# Redesigning a nanobody against a YlbF family regulator

The target is a YlbF family regulator from unclassified Spirochaetota, possibly just one domain of it: MEEILKRANELGLLLKKTKAFSEFESISKEVESDPDASALLKKYNEIAETIQRKYELNSPIESYEKEMFRSLTEVVVSNELLRKYIKARDQYMELLLKIYEEIKDIT

The starting binder is a nanobody, numbered sequentially along its chain: DVQLQESGGGLVQAGGSLRLSCAASGSALFILPMGWWRQAPGKEREFVARIDRLGDTELADSVKGRFTISIDSAENTLALQMNRLKPEDTAVYYCFATSNRRYWGQGTQVTVSS

Backbone model:
Amino acid sequence: MEEILKRANELGLLLKKTKAFSEFESISKEVESDPDASALLKKYNEIAETIQRKYELNSPIESYEKEMFRSLTEVVVSNELLRKYIKARDQYMELLLKIYEEIKDIT
Amino acid sequence: DVQLQESGGGLVQAGGSLRLSCAASGSALFILPMGWWRQAPGKEREFVARIDRLGDTELADSVKGRFTISIDSAENTLALQMNRLKPEDTAVYYCFATSNRRYWGQGTQVTVSS
């Protein structure tokens, strides 16, 4: 247990040294400092979470919820700062997925 | 759980075209990025194409200029238009979607005869 956790901590430190991590952290702080971008991203995340939760609970998703998600998606992808944020997040998540695949694929 | 279903594979002569489709079921939200990998017999899986939620695309060098990836947001489907097909494009084509994990389809066979 102790050795596995020590290795995980070492991996975390290496991960923080990657370009993908630093770019995602930098753009995240920029979004946090932009009130309009922050508010837009929050609304987008809230409606996405609501829809996914209703789906998981087999609850009806209302037409206005689907339209709100569609509309917010269009606004988010048109915002230059949020485009950079989405790109950096996706690149960082891809790195995390690669790490997970290495762990899962041990034979 | 999200399931991806490919369609549109088949047998075609070299120089021909095929259009693959991938539909996501089991999710109320379209999961992006999505894309295609392929695997020829006895070979490792090979990246083919990817599209993200911004509409930006990436294609493998071997298919640039011949393949086009797109999303039909009205139908919530991913498409791969394959033109000027070559025998070396013969493979099982797998749809994938990426979120907090990667989802794969069952694959669809594409066979290009000379």
């Amino acid at each position: 247990m102790e050795e596995i956790l020590k290795r995980a901590n070492e991996l975390g430190l290496l991960l923080k040294k990657t370009k993908a991590f630093s770019e995602f952290e930098s753009i995240s702080k920029e979004v946090e400092s932009d009130p309009d971008a922050s508010a837009l991203l929050k609304k987008y995340n809230e409606i996405a979470e609501t829809i996914q939760r209703k789906y998981e609970l087999n609850s009806p998703i209302e037409s206005y919820e689907k339209e709100m998600f569609r509309s917010l998606t269009e606004v988010v992808v048109s915002n230059e700062l949020l485009r950079k944020y989405i790109k950096a997040r996706d690149q960082y998540m891809e790195l995390l997925l690669k790490i997970y695949e290495e762990i899962k694929d041990i034979t | 759980d999200v399931q991806l279903q490919e369609s549109g594979g088949g047998l075609v002569q070299a120089g021909g075209s095929l259009r693959l489709s991938c539909a996501a079921s089991g999710s109320a939200l379209f999961i992006l990025p999505m894309g295609w990998w392929r695997q020829a017999p006895g070979k490792e899986r090979e990246f083919v194409a990817r599209i993200d939620r911004l509409g930006d695309t990436e294609l493998a060098d071997s298919v640039k200029g011949r393949f086009t990836i797109s999303i039909d947001s009205a139908e919530n489907t991913l498409a791969l238009q394959m033109n000027r097909l070559k025998p070396e494009d013969t493979a099982v084509y797998y749809c994938f979607a990426t979120s907090n994990r990667r989802y794969w389809g069952q694959g669809t066979q594409v066979t290009v005869s000379s």

All structures and binding effects here come from computation, with nothing measured.

1. G26R+A28K+D52E+R102Q, placed in the starting nanobody, is predicted to shift binding unfavorably. CDR1 gains positive charge, an acid in CDR2 lengthens, and CDR3 loses an arginine. Neither design has a reliable pose, so contacts cannot explain the drop. The start remains the reference, our best design so far.

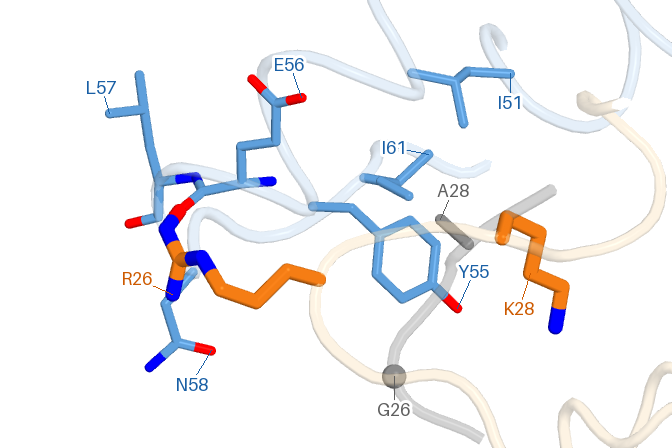
A28K and G26R with target I51, Y55 and E56, showing old side chains in gray, new ones in orange and target residues in blue. Here and below, any dashes link polar atoms that lie close in one sampled model; the discussion ignores those that don't recur across predictions.

2. For S27N+D56N+T98I+R101F, the computed binding verdict is unfavorable. CDR1 and CDR2 each receive an amide, the latter in place of an acid, while CDR3 becomes more hydrophobic. The nanobody's placement stays uncertain, and the substitutions are dropped.

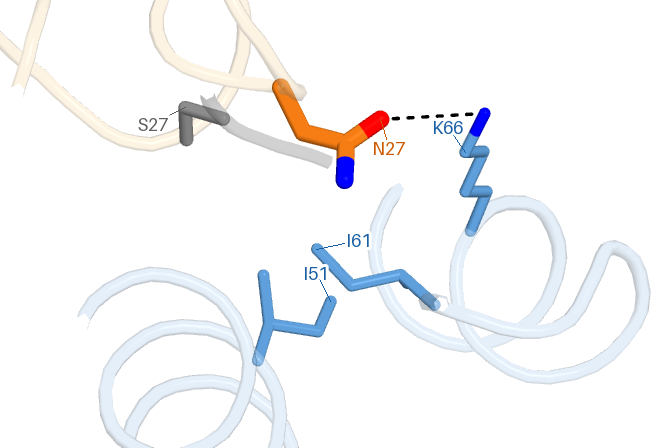
S27N with target I51, I61 and K66, the old binder laid onto the new pose.

3. We'd expect the R53T+L54F+D56W+R102W variant to bind more weakly than the reference. It strips the charges from binder positions 53 and 56 in CDR2 and 102 in CDR3, and adds large aromatic rings. Such rings can bury plenty of surface, but no dependable interface emerges.

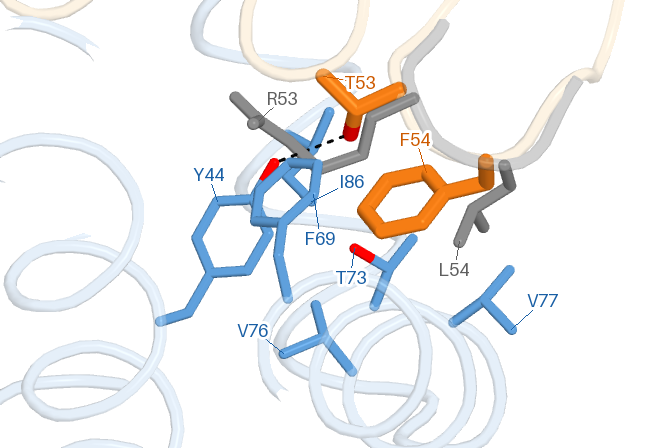
L54F and R53T with target Y44, F69 and V77, the old binder superimposed on the new pose.

4. The modelled interaction of S27E+D52I+L54N+R102Q loses strength against the reference. CDR1 gains an acid, CDR3 loses a base, and CDR2 turns hydrophobic at 52 and polar at 54. Without a settled pose, the cause stays open.

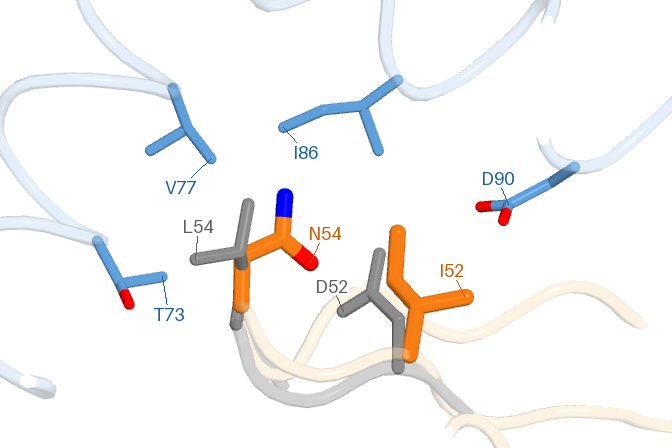
L54N and D52I with target T73, V77, I86 and D90, the old binder laid onto the new pose.

5. If the binder takes on P33I+D52S+D56Y, its engagement with the target will likely be impaired. This step removes a backbone-constraining proline from CDR1 and both aspartates from CDR2. There are no trustworthy contacts to tell us which matters.

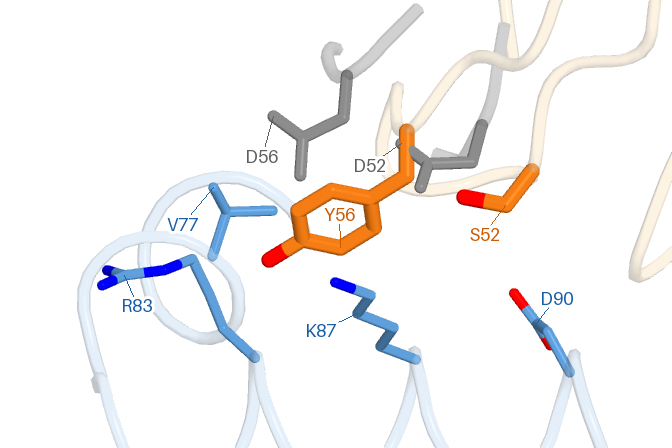
D56Y and D52S with target V77, R83, K87 and D90.

6. S27L+A28Q+R102W is predicted to reduce affinity relative to the reference. Small CDR1 side chains grow, and tryptophan again replaces the CDR3 arginine. The extra bulk leaves the binding mode unresolved.

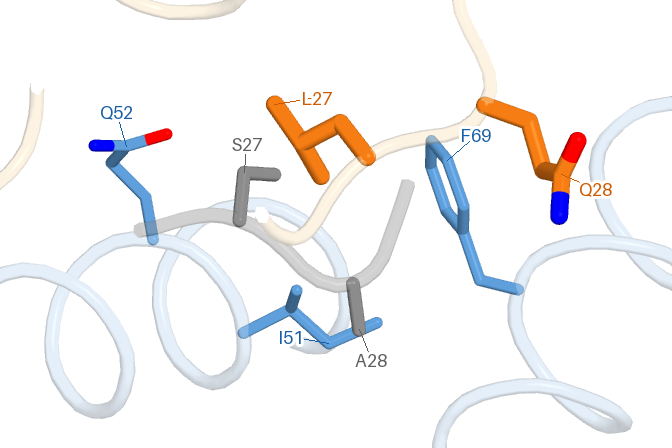
S27L and A28Q with target I51, Q52 and F69, the old binder overlaid on the new pose.

7. G26M+L54D+S99V shifts computed binding unfavorably. It takes away a flexible CDR1 glycine, puts a charge in place of the CDR2 leucine and makes CDR3 less polar. Again, no firm pose offers an explanation.

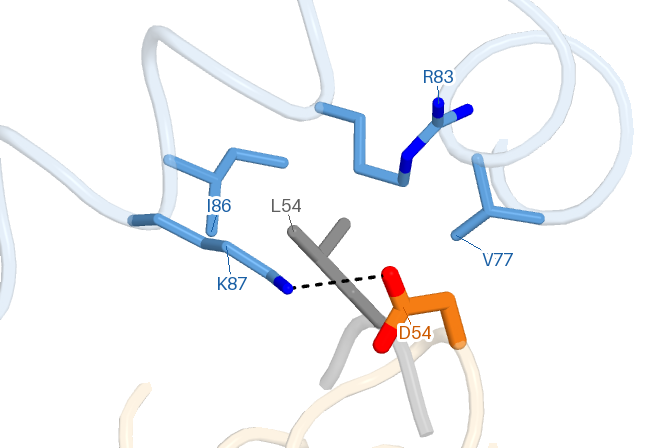
L54D with target V77, R83, I86 and K87.

8. For D52S+R53I+S99L, the predicted verdict is neutral. CDR2 loses an adjacent acid and base, preserving its net charge, and CDR3 gains a leucine. A tie between poorly placed designs says little about the chemistry, and the start stays the reference.

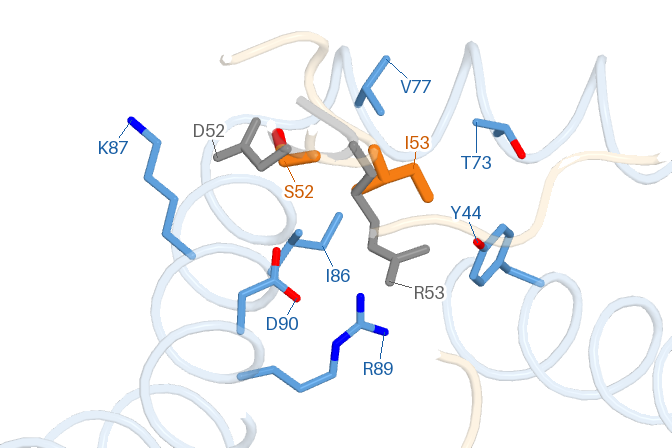
R53I and D52S with target I86, K87, R89 and D90.

9. We'd expect D52F+D56G+R101N to bind more weakly than the reference. The CDR2 aspartates give way to a ring and a glycine, and a CDR3 arginine becomes a neutral amide. These charges go without a clear interface appearing.

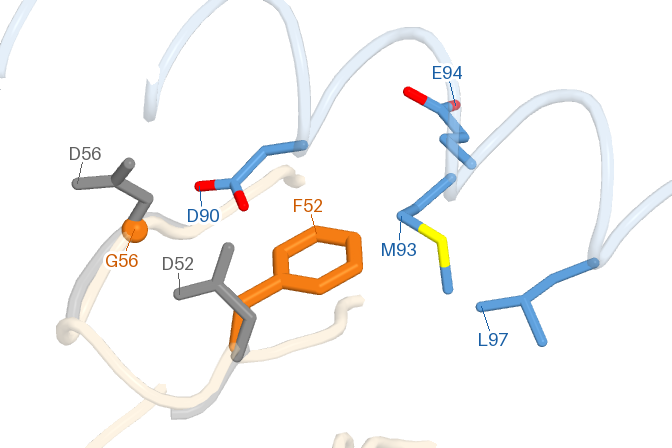
D52F and D56G with target D90, M93, E94 and L97, the old binder laid onto the new pose.

10. The predicted interaction of G26W+L54Y+D56Q loses strength against the reference. Aromatics enter CDR1 and CDR2, and the acid at binder position 56 is neutralized. The pose is still too doubtful to interpret.

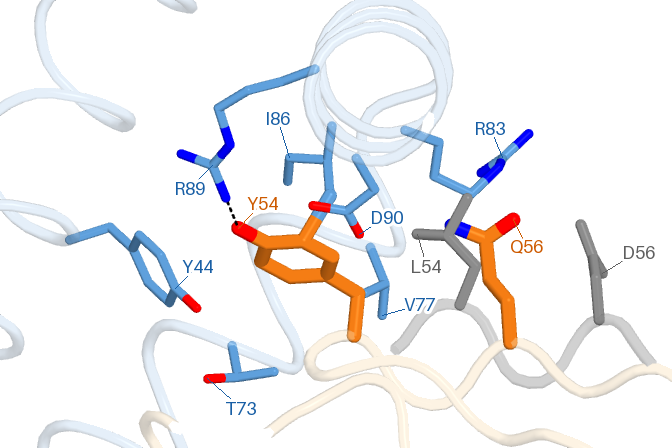
L54Y and D56Q with target V77, R83, I86 and D90.

11. With D52E+L54V+D56N+S99P, engagement will likely be impaired. The CDR2 changes are fairly conservative, while proline restricts the CDR3 backbone. No reliable contacts separate these effects, and the starting sequence stands.

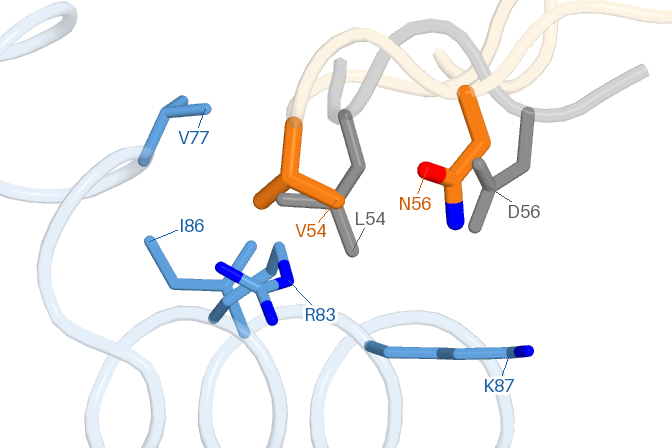
L54V and D56N with target V77, R83, I86 and K87.

12. F30Y+L32F is predicted to enhance affinity over the reference. These CDR1 substitutions give the nanobody its first credible pose. Binder Y30, a phenylalanine plus a hydroxyl, rests against target A48, whose small side chain leaves room for a ring. Binder F32 finds no consistent partner, so it may affect the loop's shape instead, though the pair's effects cannot be separated. This variant becomes the reference.

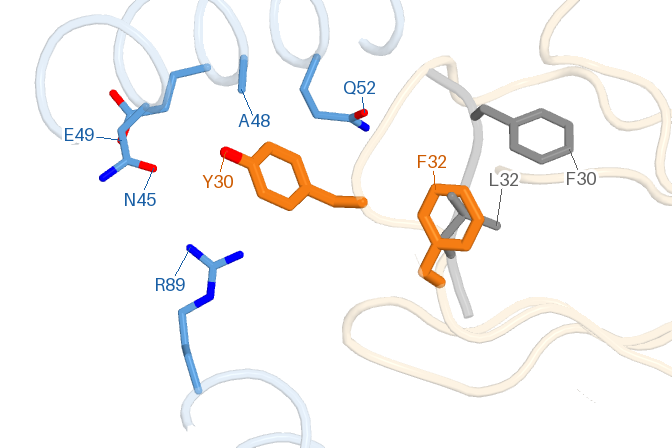
F30Y and L32F with target A48, E49, Q52 and R89, the old binder superimposed on the new pose.

13. G26Y+L54F+R102V, placed in the new reference, shifts predicted binding unfavorably. All the replaced residues were touching the target. In CDR1, the backbone of G26 hydrogen-bonded to target Y55. In CDR2, L54 nestled against target V77, R83, I86 and K87, where nonpolar side chains and the hydrocarbon stems of basic ones suit a leucine. In CDR3, R102 formed a salt bridge with target E94. The variant no longer has a dependable pose. Valine cannot make that salt bridge, and the new rings may fit poorly, but no single substitution can be blamed. None is kept.

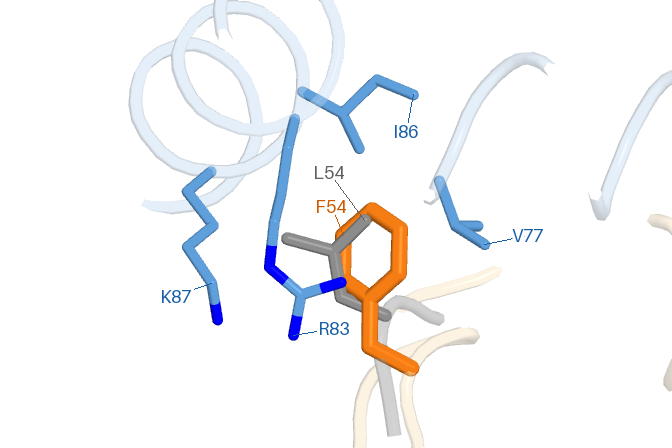
L54F with target V77, R83, I86 and K87.

14. For A28V+F32R+P33S+R53V, the computed verdict is favorable. In CDR1, where F32 had no steady partner, R32 forms salt bridges with target D90 and E94, hydrogen-bonds to the D90 backbone and lies against D90 and M93. Arginine suits this patch, offering a charged tip for the acids and a long stem for the methionine. The old CDR2 arginine, R53, also paired with D90 and leaned on I86, but sat near the like charge of target R89. V53 only grazes target V77 and I86. Relocating the arginine plausibly keeps the attraction while easing the repulsion.

Binder V28 retains the packing A28 had on target Y55 and adds a backbone hydrogen bond to target Q52, while S33 loses proline's faint touch on E94. The pose also shifts: binder G26 bonds to target Q52, framework residues D72 and A74 reach target R70, and binder L29 leaves target F69. The whole set shares the credit and is carried forward.

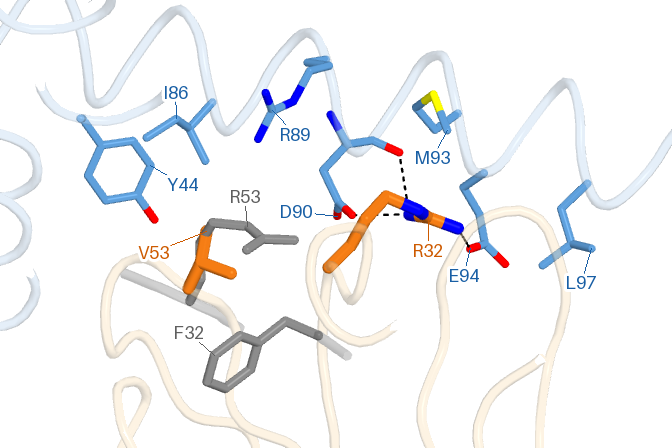
R53V and F32R with target I86, R89, D90, M93 and E94.

15. We'd expect the L29Q+S99N+R101A variant to bind more strongly than the reference. In CDR1, L29 lay against target A48, E49 and Q52, with a backbone hydrogen bond to Q52. Q29 packs against A48, I51, Q52 and F69, and hydrogen-bonds to both Q52 and the A48 backbone. Glutamine seems suited to this mixed surface because it combines a stem that packs with an amide that bonds.

In CDR3, position 99 trades a light touch on target L97 for one on M93. R101 gives up its packing and hydrogen bond with target Y100, leaving A101 just brushing L97. As the pose moves, binder S27 bonds to target Q52 and Y30 settles against A48 and Q52. The backbone bonds from binder G26 and V28 disappear, as does the D72 salt bridge. Q29 is an appealing explanation, but it is not tested alone. This variant becomes the reference.

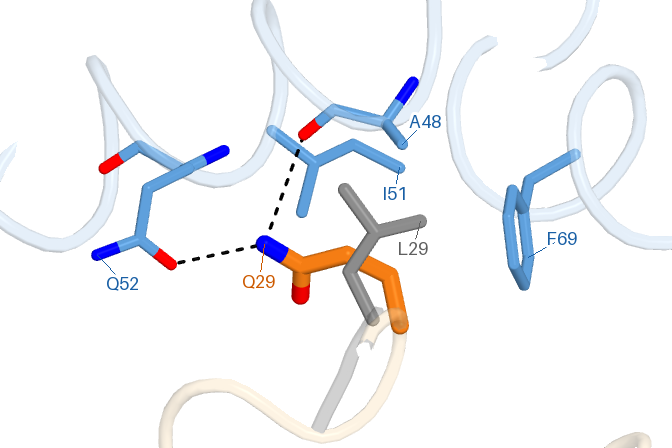
L29Q with target A48, I51, Q52 and F69, the old binder laid onto the new pose.

16. The modelled interaction of V28A+R32F+N99Y loses a great deal of strength against the reference, and the pose becomes unreliable. Binder V28 had no steady contact and N99 only skimmed target M93, whereas R32 packed against D90 and M93 and paired with D90 and E94. Phenylalanine cannot replace those salt bridges. Still, it was compatible with a pose in step 12, and the accompanying substitutions may matter too. The reference stays.

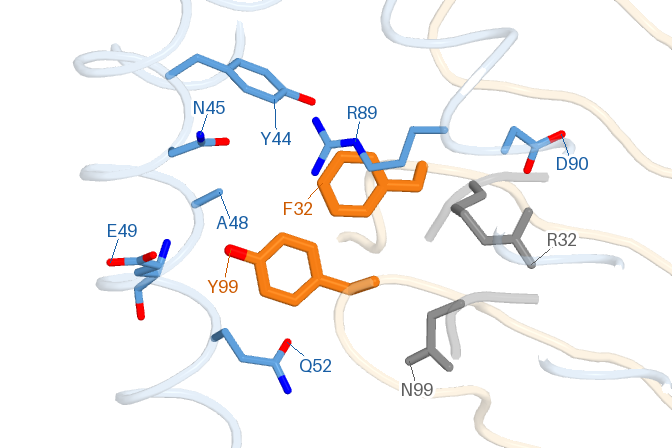
R32F and N99Y with target Y44, A48, Q52, R89 and D90.

17. If the binder takes on S27R+Q29N, its engagement will likely be severely impaired. Binder S27 hydrogen-bonded to target Q52, but the much longer R27 merely brushes target Q52 and E56. N29, one methylene shorter than glutamine, still touches A48 and Q52 and has a backbone bond to Q52, but loses I51, F69 and the bond to the A48 backbone. Binder Y30 also loses its packing. The backbone bonds from G26 and V28 to target Q52 return, apparently without compensating. Side-chain length seems to matter here, though both substitutions could contribute. Neither is kept.

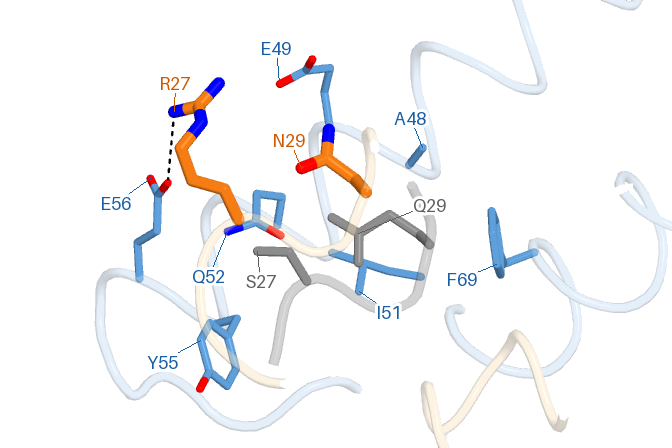
Q29N and S27R with target A48, I51, Q52, E56 and F69.

18. V28A+N99Y is predicted to reduce affinity sharply relative to the reference. Binder position 28 has no steady contact before or after, and Y99 loses only asparagine's slight touch on target M93. The contacts do not explain so large a drop, and altered loop shape is only a guess. This is step 16 without R32F, so that earlier loss cannot be pinned on R32F alone. A pose does survive here, which suggests that R32 helps locate the binder. The pair is discarded.

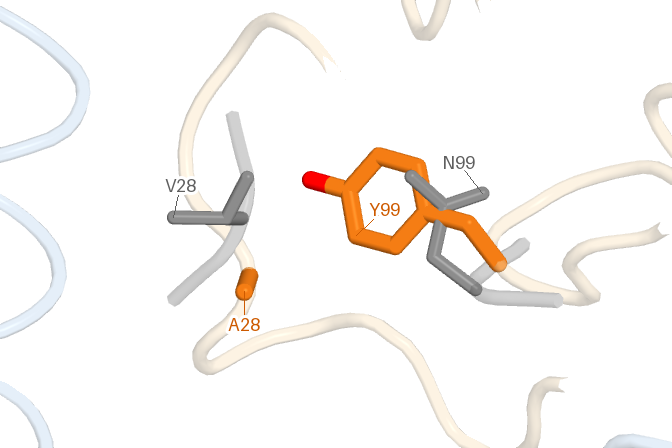
N99Y and V28A, with no target residue close enough to be drawn.

The best design comes from step 15 and carries A28V+L29Q+F30Y+L32R+P33S+R53V+S99N+R101A. It is predicted to bind far better than the start, with moderate confidence in its interface.

Its sequence is: DVQLQESGGGLVQAGGSLRLSCAASGSVQYIRSMGWWRQAPGKEREFVARIDVLGDTELADSVKGRFTISIDSAENTLALQMNRLKPEDTAVYYCFATNNARYWGQGTQVTVSS

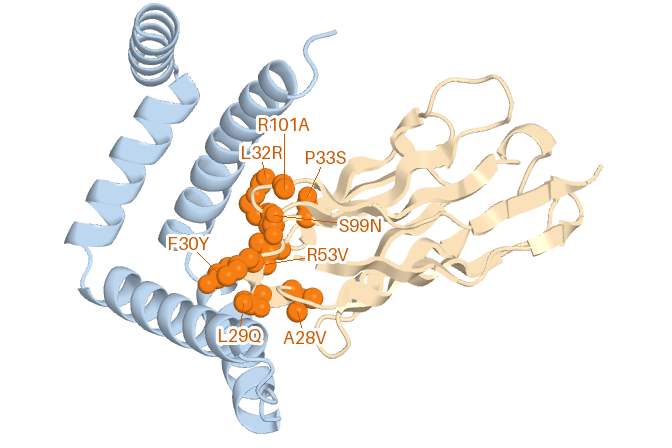
The whole final complex, with the target in pale blue, the binder in pale orange and side chains that differ from the start as orange spheres.

The predictions favor a binder that matches several neighboring patches on the target's helices. Around target A48, I51, Q52 and F69, they favor a small hydrogen-bonding serine at binder position 27, a glutamine long enough to pack and bond at 29, and a tyrosine at 30. The acidic patch at target D90 and E94 suits arginines at binder 32 and 102, which also pack against M93 and L97 respectively. Target V77, R83, I86 and K87 accommodate a leucine at binder 54, flanked by aspartates at 52 and 56 that form salt bridges with K87.

The predictions argue against lengthening 27 while shortening 29, and against combining alanine at 28 with tyrosine at 99, even though those last positions hardly touch the target. Every variant replacing binder G26, L54, D56 or R102 has weaker predicted binding, and a positive charge close to target R89 may also be best avoided. Since substitutions always come in groups, and the early ones lack reliable poses, these preferences are inferences about combinations.